# Side-chain changes in a minibinder against a Marinobacter STAS-like domain

A helical lysine, contacted by a cluster of binder side chains, is the landmark of this site on the STAS-like domain-containing protein from Marinobacter. The binder is a 63-residue helical miniprotein. All structures and binding outcomes described here are predicted rather than measured.

Target sequence: MNTEKYTINGCSLASRSAAVSEREKLASAISRGSVIIYDLSSVVSVSSSYADELFGVLVMQFGLDKVLDSLKVVGANKGVLRVIAEAMKERTTVNAA

Starting binder: SVDEFFDEIEKMSLEEQIKKLKEEIESFPSNKEKREFLMKVLKRFPKNPELAEELIIYILFEN

Predicted complex (target, then binder):
Amino acid sequence: MNTEKYTINGCSLASRSAAVSEREKLASAISRGSVIIYDLSSVVSVSSSYADELFGVLVMQFGLDKVLDSLKVVGANKGVLRVIAEAMKERTTVNAA
Amino acid sequence: SVDEFFDEIEKMSLEEQIKKLKEEIESFPSNKEKREFLMKVLKRFPKNPELAEELIIYILFEN
């Protein structure tokens, strides 16, 4: 099991194209079986659309359980974490046995 | 039983529900067991998105 560390550059995250770029990096790492430490300490705010494109689509692609197994977020403030959690929850399909 | 636990939770205020669910998820020793608990909460309380969201935050950040 490998641990990979990534950092978001930027304080106000709103660009969908930037979110897609970050999602591709995380999706690649998850597909390799890596555990990701994702550093959001520079982030002040994130739009719902950015959070959906990055984290929501990851959940749609891999499922909530796999994303939570693979991803740890560090340094994020509570407002940012709330927006991320909302995006992840909205994309969750409950298919558990 | 888990069903009896959730039945008692359902009777509480939202603030108390969140507190009790966080206490319960903290008691599990592994990330896998915590995620299994989250999935049960998602199934049991589908109309209360705040409950699952607080547990997602816990697993992502506080665990």

The lysine is target Lys89, approached by binder helices 3 and 4. The target also presents a hydrophobic surface including Leu64, Leu68, Leu71 and Leu81, an acidic pair in Asp65 and Asp69, and a strand bearing Lys72 and Val73. Each mutant is compared with the parent, the best design at that point.

## Around target Lys89

L42M, in binder helix 3, is predicted to strengthen binding. Leucine contacts only target Lys89, whereas methionine also reaches Leu64, Thr92 and Val94. Nearby, binder Met39 gains contact with target Leu64 and Asp65, while binder Ile56 leaves Leu64. The longer, flexible side chain probably covers this surface better than branched leucine. The change is carried forward.

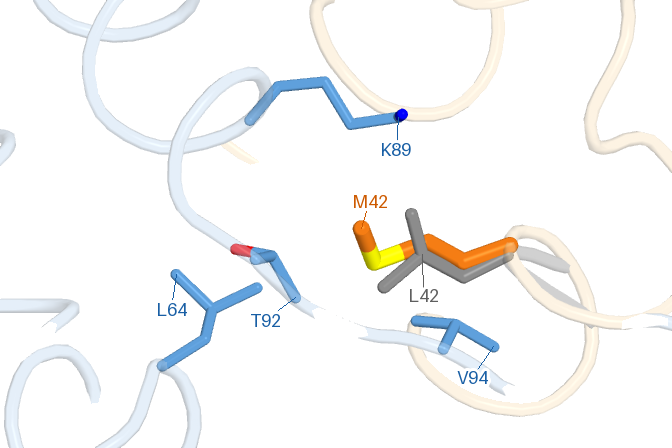
L42M beside target Leu64, Lys89, Thr92 and Val94, with the old side chain in gray, the new one in orange and target residues in blue. Only one of the repeated predictions is pictured each time, with dashes for its possible hydrogen bonds; the discussion ignores those that don't recur across predictions.

With P49S, in helix 4, predicted binding is essentially unchanged, and the parent stays. Proline only grazes target Lys89, while serine rests against it. Binder Arg35 recovers a hydrogen bond to the target Asp65 backbone and binder Ile56 returns to target Leu64, but Met39 loses its new contacts. These shifts may offset one another.

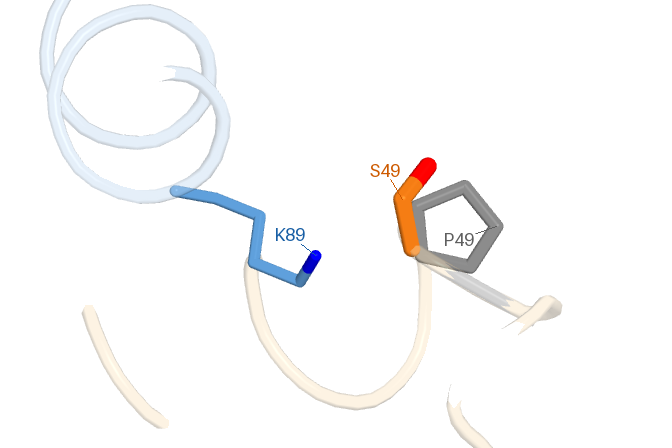
P49S with target Lys89.

## Target Leu68 and the acidic pair

I59V, in helix 4, is strongly disfavored by the calculation and is dropped. The parent's isoleucine lies against target Leu68, and its backbone hydrogen-bonds to target Lys72. Valine is a methylene smaller and may cover Leu68 less well. That explanation is tentative, because the mutant cannot be placed reliably on the target.

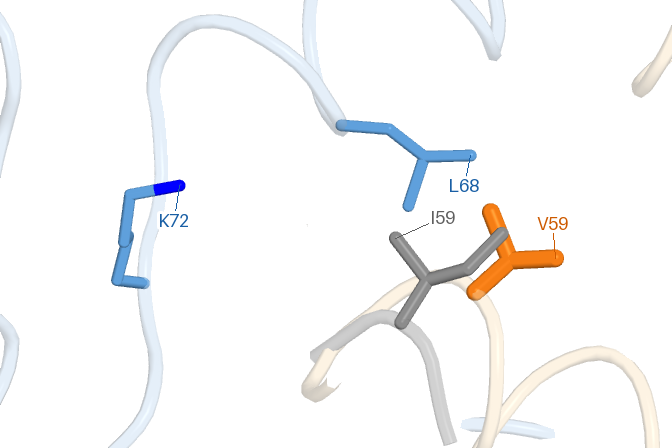
I59V with target Leu68 and Lys72.

R35L, in helix 3, is predicted to weaken binding greatly, so arginine stays. It forms salt bridges with target Asp65 and Asp69 and lies along Leu68. Leucine touches target Leu64 and Asp65 but cannot pair with a charge. Binder Met39 and Met42 also lose contact with Leu64, and Met39 with Asp65. Depriving the acidic pair of its positive partner is the likely main cost.

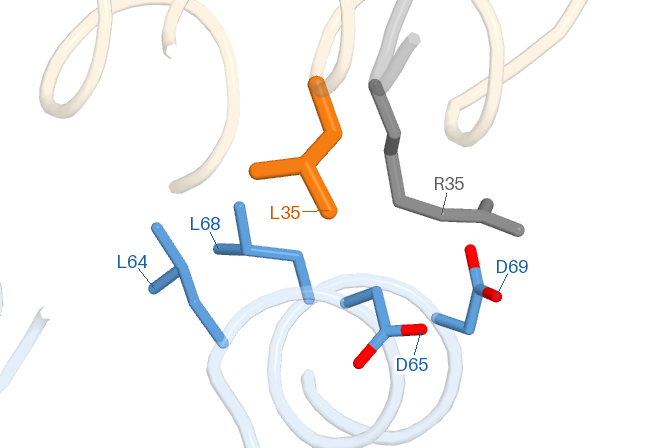
R35L with target Leu64, Asp65, Leu68 and Asp69.

## The binder's C-terminal end

With F61T, at the end of helix 4, predicted affinity increases. Both side chains contact target Leu81, and the gains appear elsewhere: binder Ile56 meets target Leu64, and binder Leu60 reaches target Met88. Replacing the bulky ring may let the helix settle more closely onto the hydrophobic surface. The parent now carries L42M and F61T.

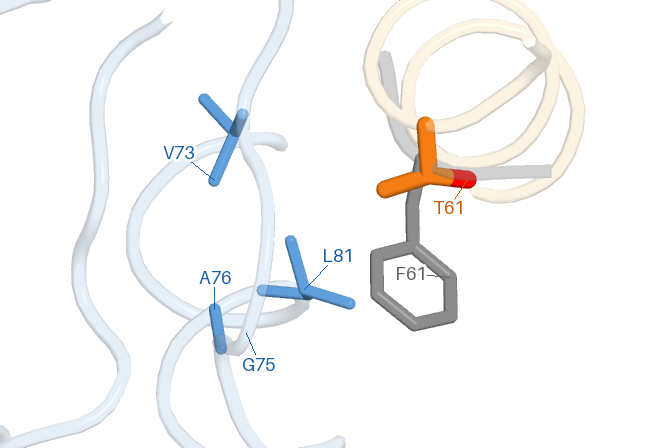
F61T with target Val73, Gly75, Ala76 and Leu81.

E62S, in the loop after helix 4, is expected to hurt binding and is not kept. Glutamate forms a salt bridge with target Lys72, which the short, neutral serine scarcely reaches. Binder Ile56 also parts from target Leu64. The charge pair plausibly helps hold the binder's tail beside the target strand.

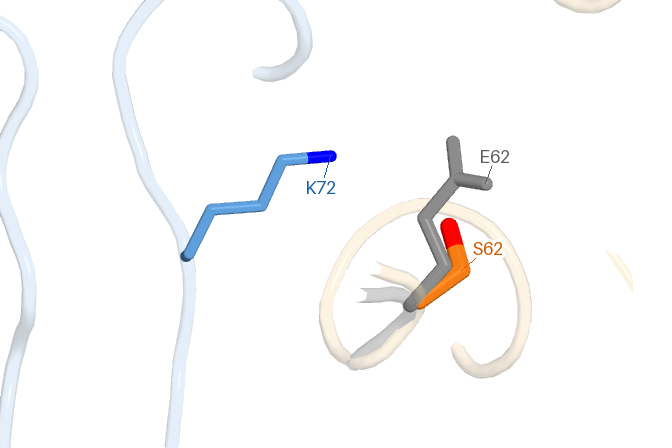
E62S with target Lys72.

## The Lys89 face and outlying positions

For A52V, in helix 4, predicted binding is sharply reduced, and alanine is retained. Either residue contacts target Lys89, but with valine, binder Met42 loses both Lys89 and Leu64, and binder Ile56 loses Leu64. The branched side chain seems too large for this space and may push its neighbors off the target.

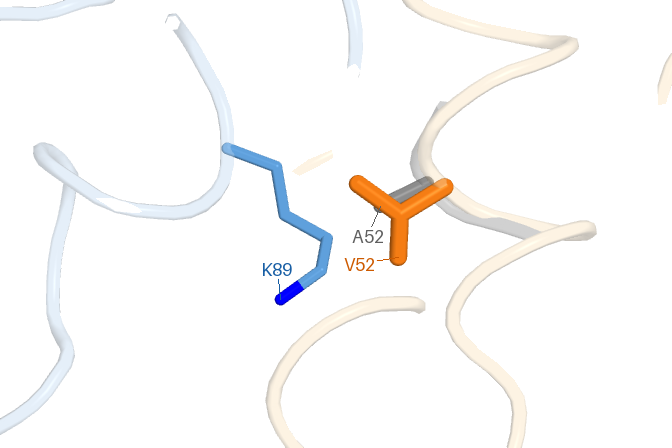
A52V with target Lys89.

P49S, now made in the parent containing Thr61, leaves predicted binding about the same and is not adopted. Proline and serine both touch target Lys89, and no other contacts shift. The proline ring appears dispensable here.

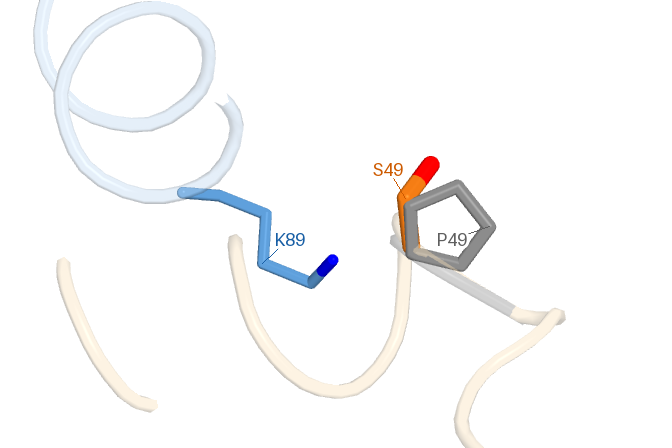
P49S in the Thr61 background, with target Lys89.

D3E, in helix 1, is neither favored nor disfavored by the calculation, so Asp3 remains. The change lengthens the side chain while preserving its charge, and neither version makes lasting contact with the target.

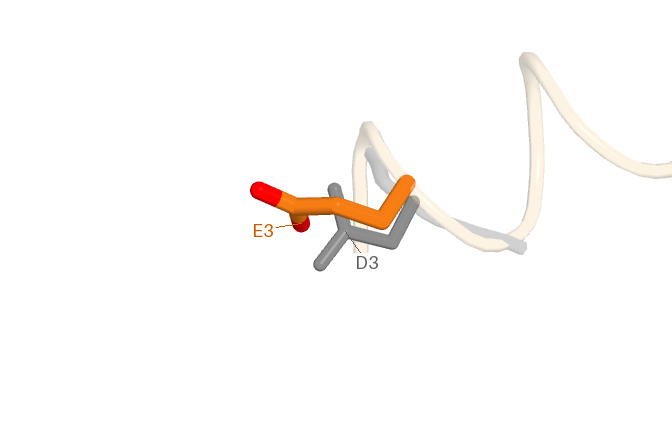
D3E, with no target residue near enough to be drawn.

With E53V, in helix 4, predicted affinity holds roughly level, and the parent stands. Glutamate contacts target Ala85, Glu86 and Lys89, placing its negative charge close to that of Glu86. Valine keeps these contacts without the charge. Any repulsion is therefore probably mild, or balanced by attraction to Lys89.

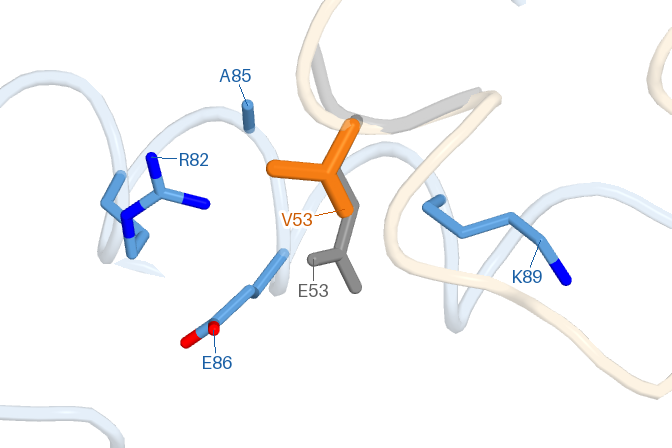
E53V with target Arg82, Ala85, Glu86 and Lys89.

K32E, in helix 3, is predicted to weaken binding and is discarded. Neither residue steadily touches the target, so direct contacts do not explain the result. Binder Met39 gains target Thr92 and Val94, and binder Lys43 gains target Asn95. Meanwhile, binder Arg35 loses target Leu68, and binder Met42 and Ile56 lose target Leu64. Reversing a charge one turn from Arg35 may shift the helix relative to the acidic pair.

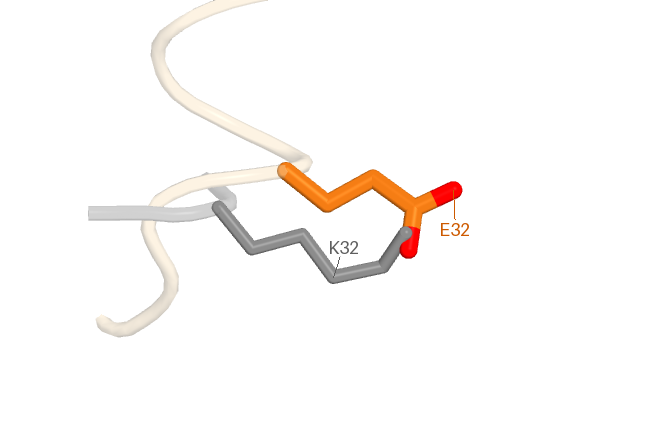
K32E, with no target residue within drawing range.

P49Y has no clear effect on predicted binding, and proline stays in helix 4. Proline rests against target Lys89, whereas tyrosine only brushes it. The aromatic ring evidently finds no additional surface to cover.

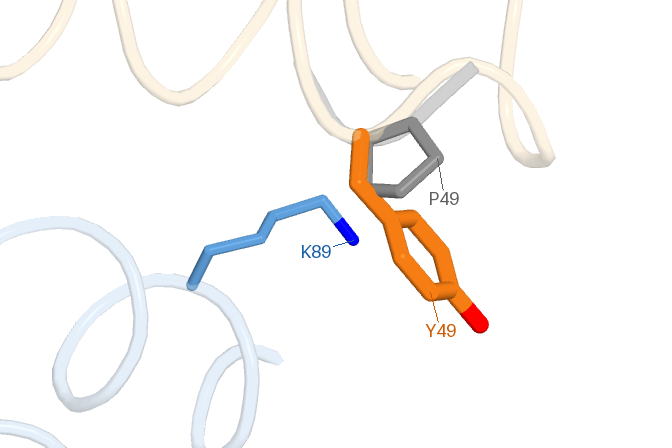
P49Y with target Lys89.

## The target strand and the charged rim

With L60I, in helix 4, predicted affinity decreases, so leucine is kept. Leucine nestles among target Leu68, Leu71, Val73 and Met88. Isoleucine preserves the main-chain hydrogen bond with Val73 but loses that side-chain packing, and binder Ile56 leaves target Leu64. Because the two residues are isomers, shape is the likely cause: branching closer to the backbone appears to suit this pocket poorly.

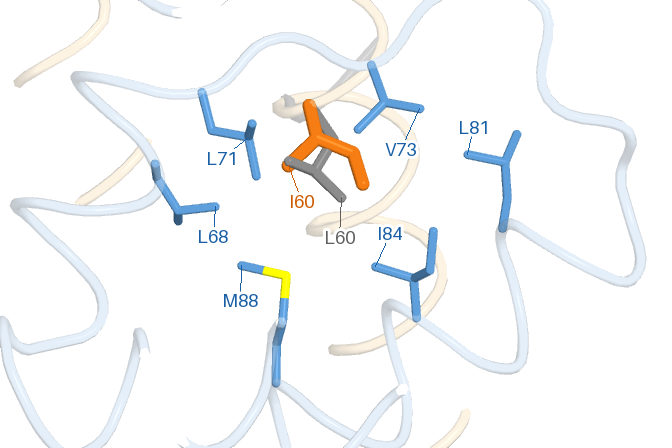
L60I with target Leu68, Leu71, Val73, Leu81, Ile84 and Met88.

E54W, in helix 4, leaves predicted binding essentially unchanged and is not carried forward. The salt bridge to target Arg82 disappears, and tryptophan finds no stable partner, although binder Leu38 gains contact with target Leu64. This charge pair may contribute little, as is common for salt bridges exposed to water.

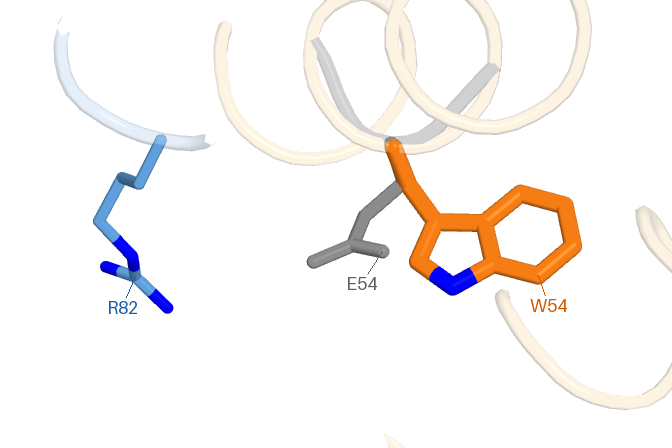
E54W with target Arg82.

E53L is expected neither to help nor to hurt, and Glu53 remains. Leucine touches the same target residues as glutamate: Ala85, Glu86 and Lys89. Binder Glu50 replaces Glu54 as the partner of target Arg82, and binder Ile56 loses target Leu64. As with valine, a hydrophobic residue here brings no evident advantage.

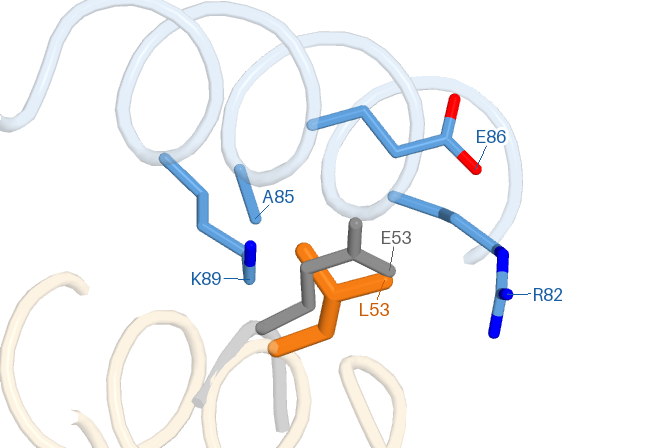
E53L with target Arg82, Ala85, Glu86 and Lys89.

For N31D, in helix 3, predicted affinity is about the same, and the parent is retained. Asparagine skims target Leu68, Asp69 and Lys72, while aspartate makes no persistent contact, suggesting that those marginal interactions matter little. Binder Ile56 again leaves target Leu64, so that loss alone is a poor guide to the outcome.

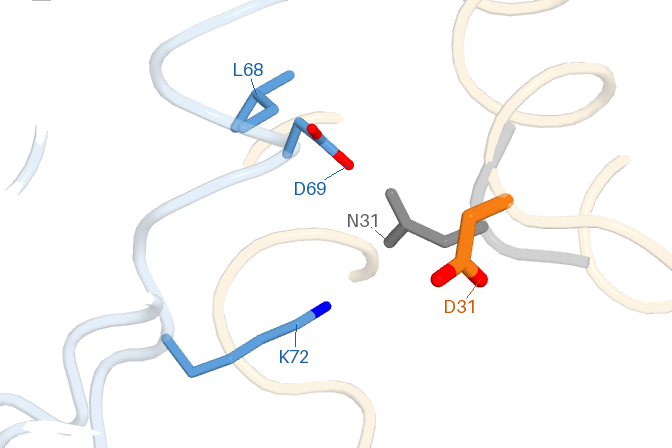
N31D with target Leu68, Asp69 and Lys72.

## The interface as a whole

The best design carries L42M and F61T. Its predicted binding is greatly improved over the start, and its interface is modelled with confidence.

Final binder: SVDEFFDEIEKMSLEEQIKKLKEEIESFPSNKEKREFLMKVMKRFPKNPELAEELIIYILTEN

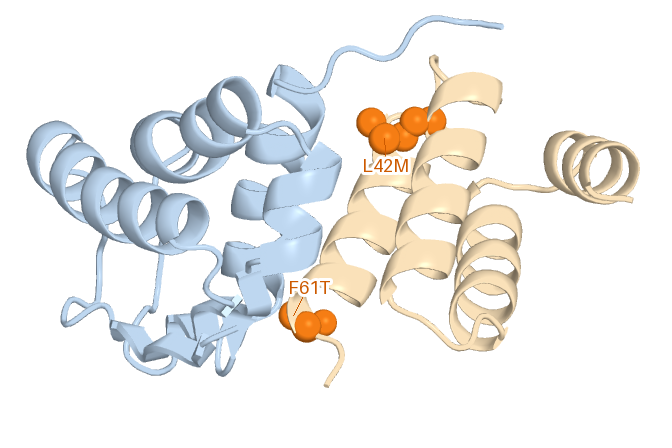
The final complex, with the target in pale blue, the binder in pale orange and the side chains changed by L42M and F61T as orange spheres.

The predictions favor a closely fitted hydrophobic center. Binder Leu60 fills the pocket beside the target strand, Ile59 covers target Leu68, and flexible Met42 spans from target Leu64 to Val94. Binder Ile56 and Ile57 also lie in this interface but are untested. Smaller residues are preferred at two binder positions: alanine over valine at 52, against target Lys89, and threonine over phenylalanine at 61.

Around that center, the calculation favors complementary charges, with binder Arg35 at target Asp65 and Asp69, and binder Glu62 at target Lys72. Binder positions 3, 31, 49, 53 and 54 tolerate the substitutions tried without predicted gain. The predictions argue against removing the charge at 35 or 62, reversing it at 32, adding bulk at 52, shortening 59 or moving the branch point at 60.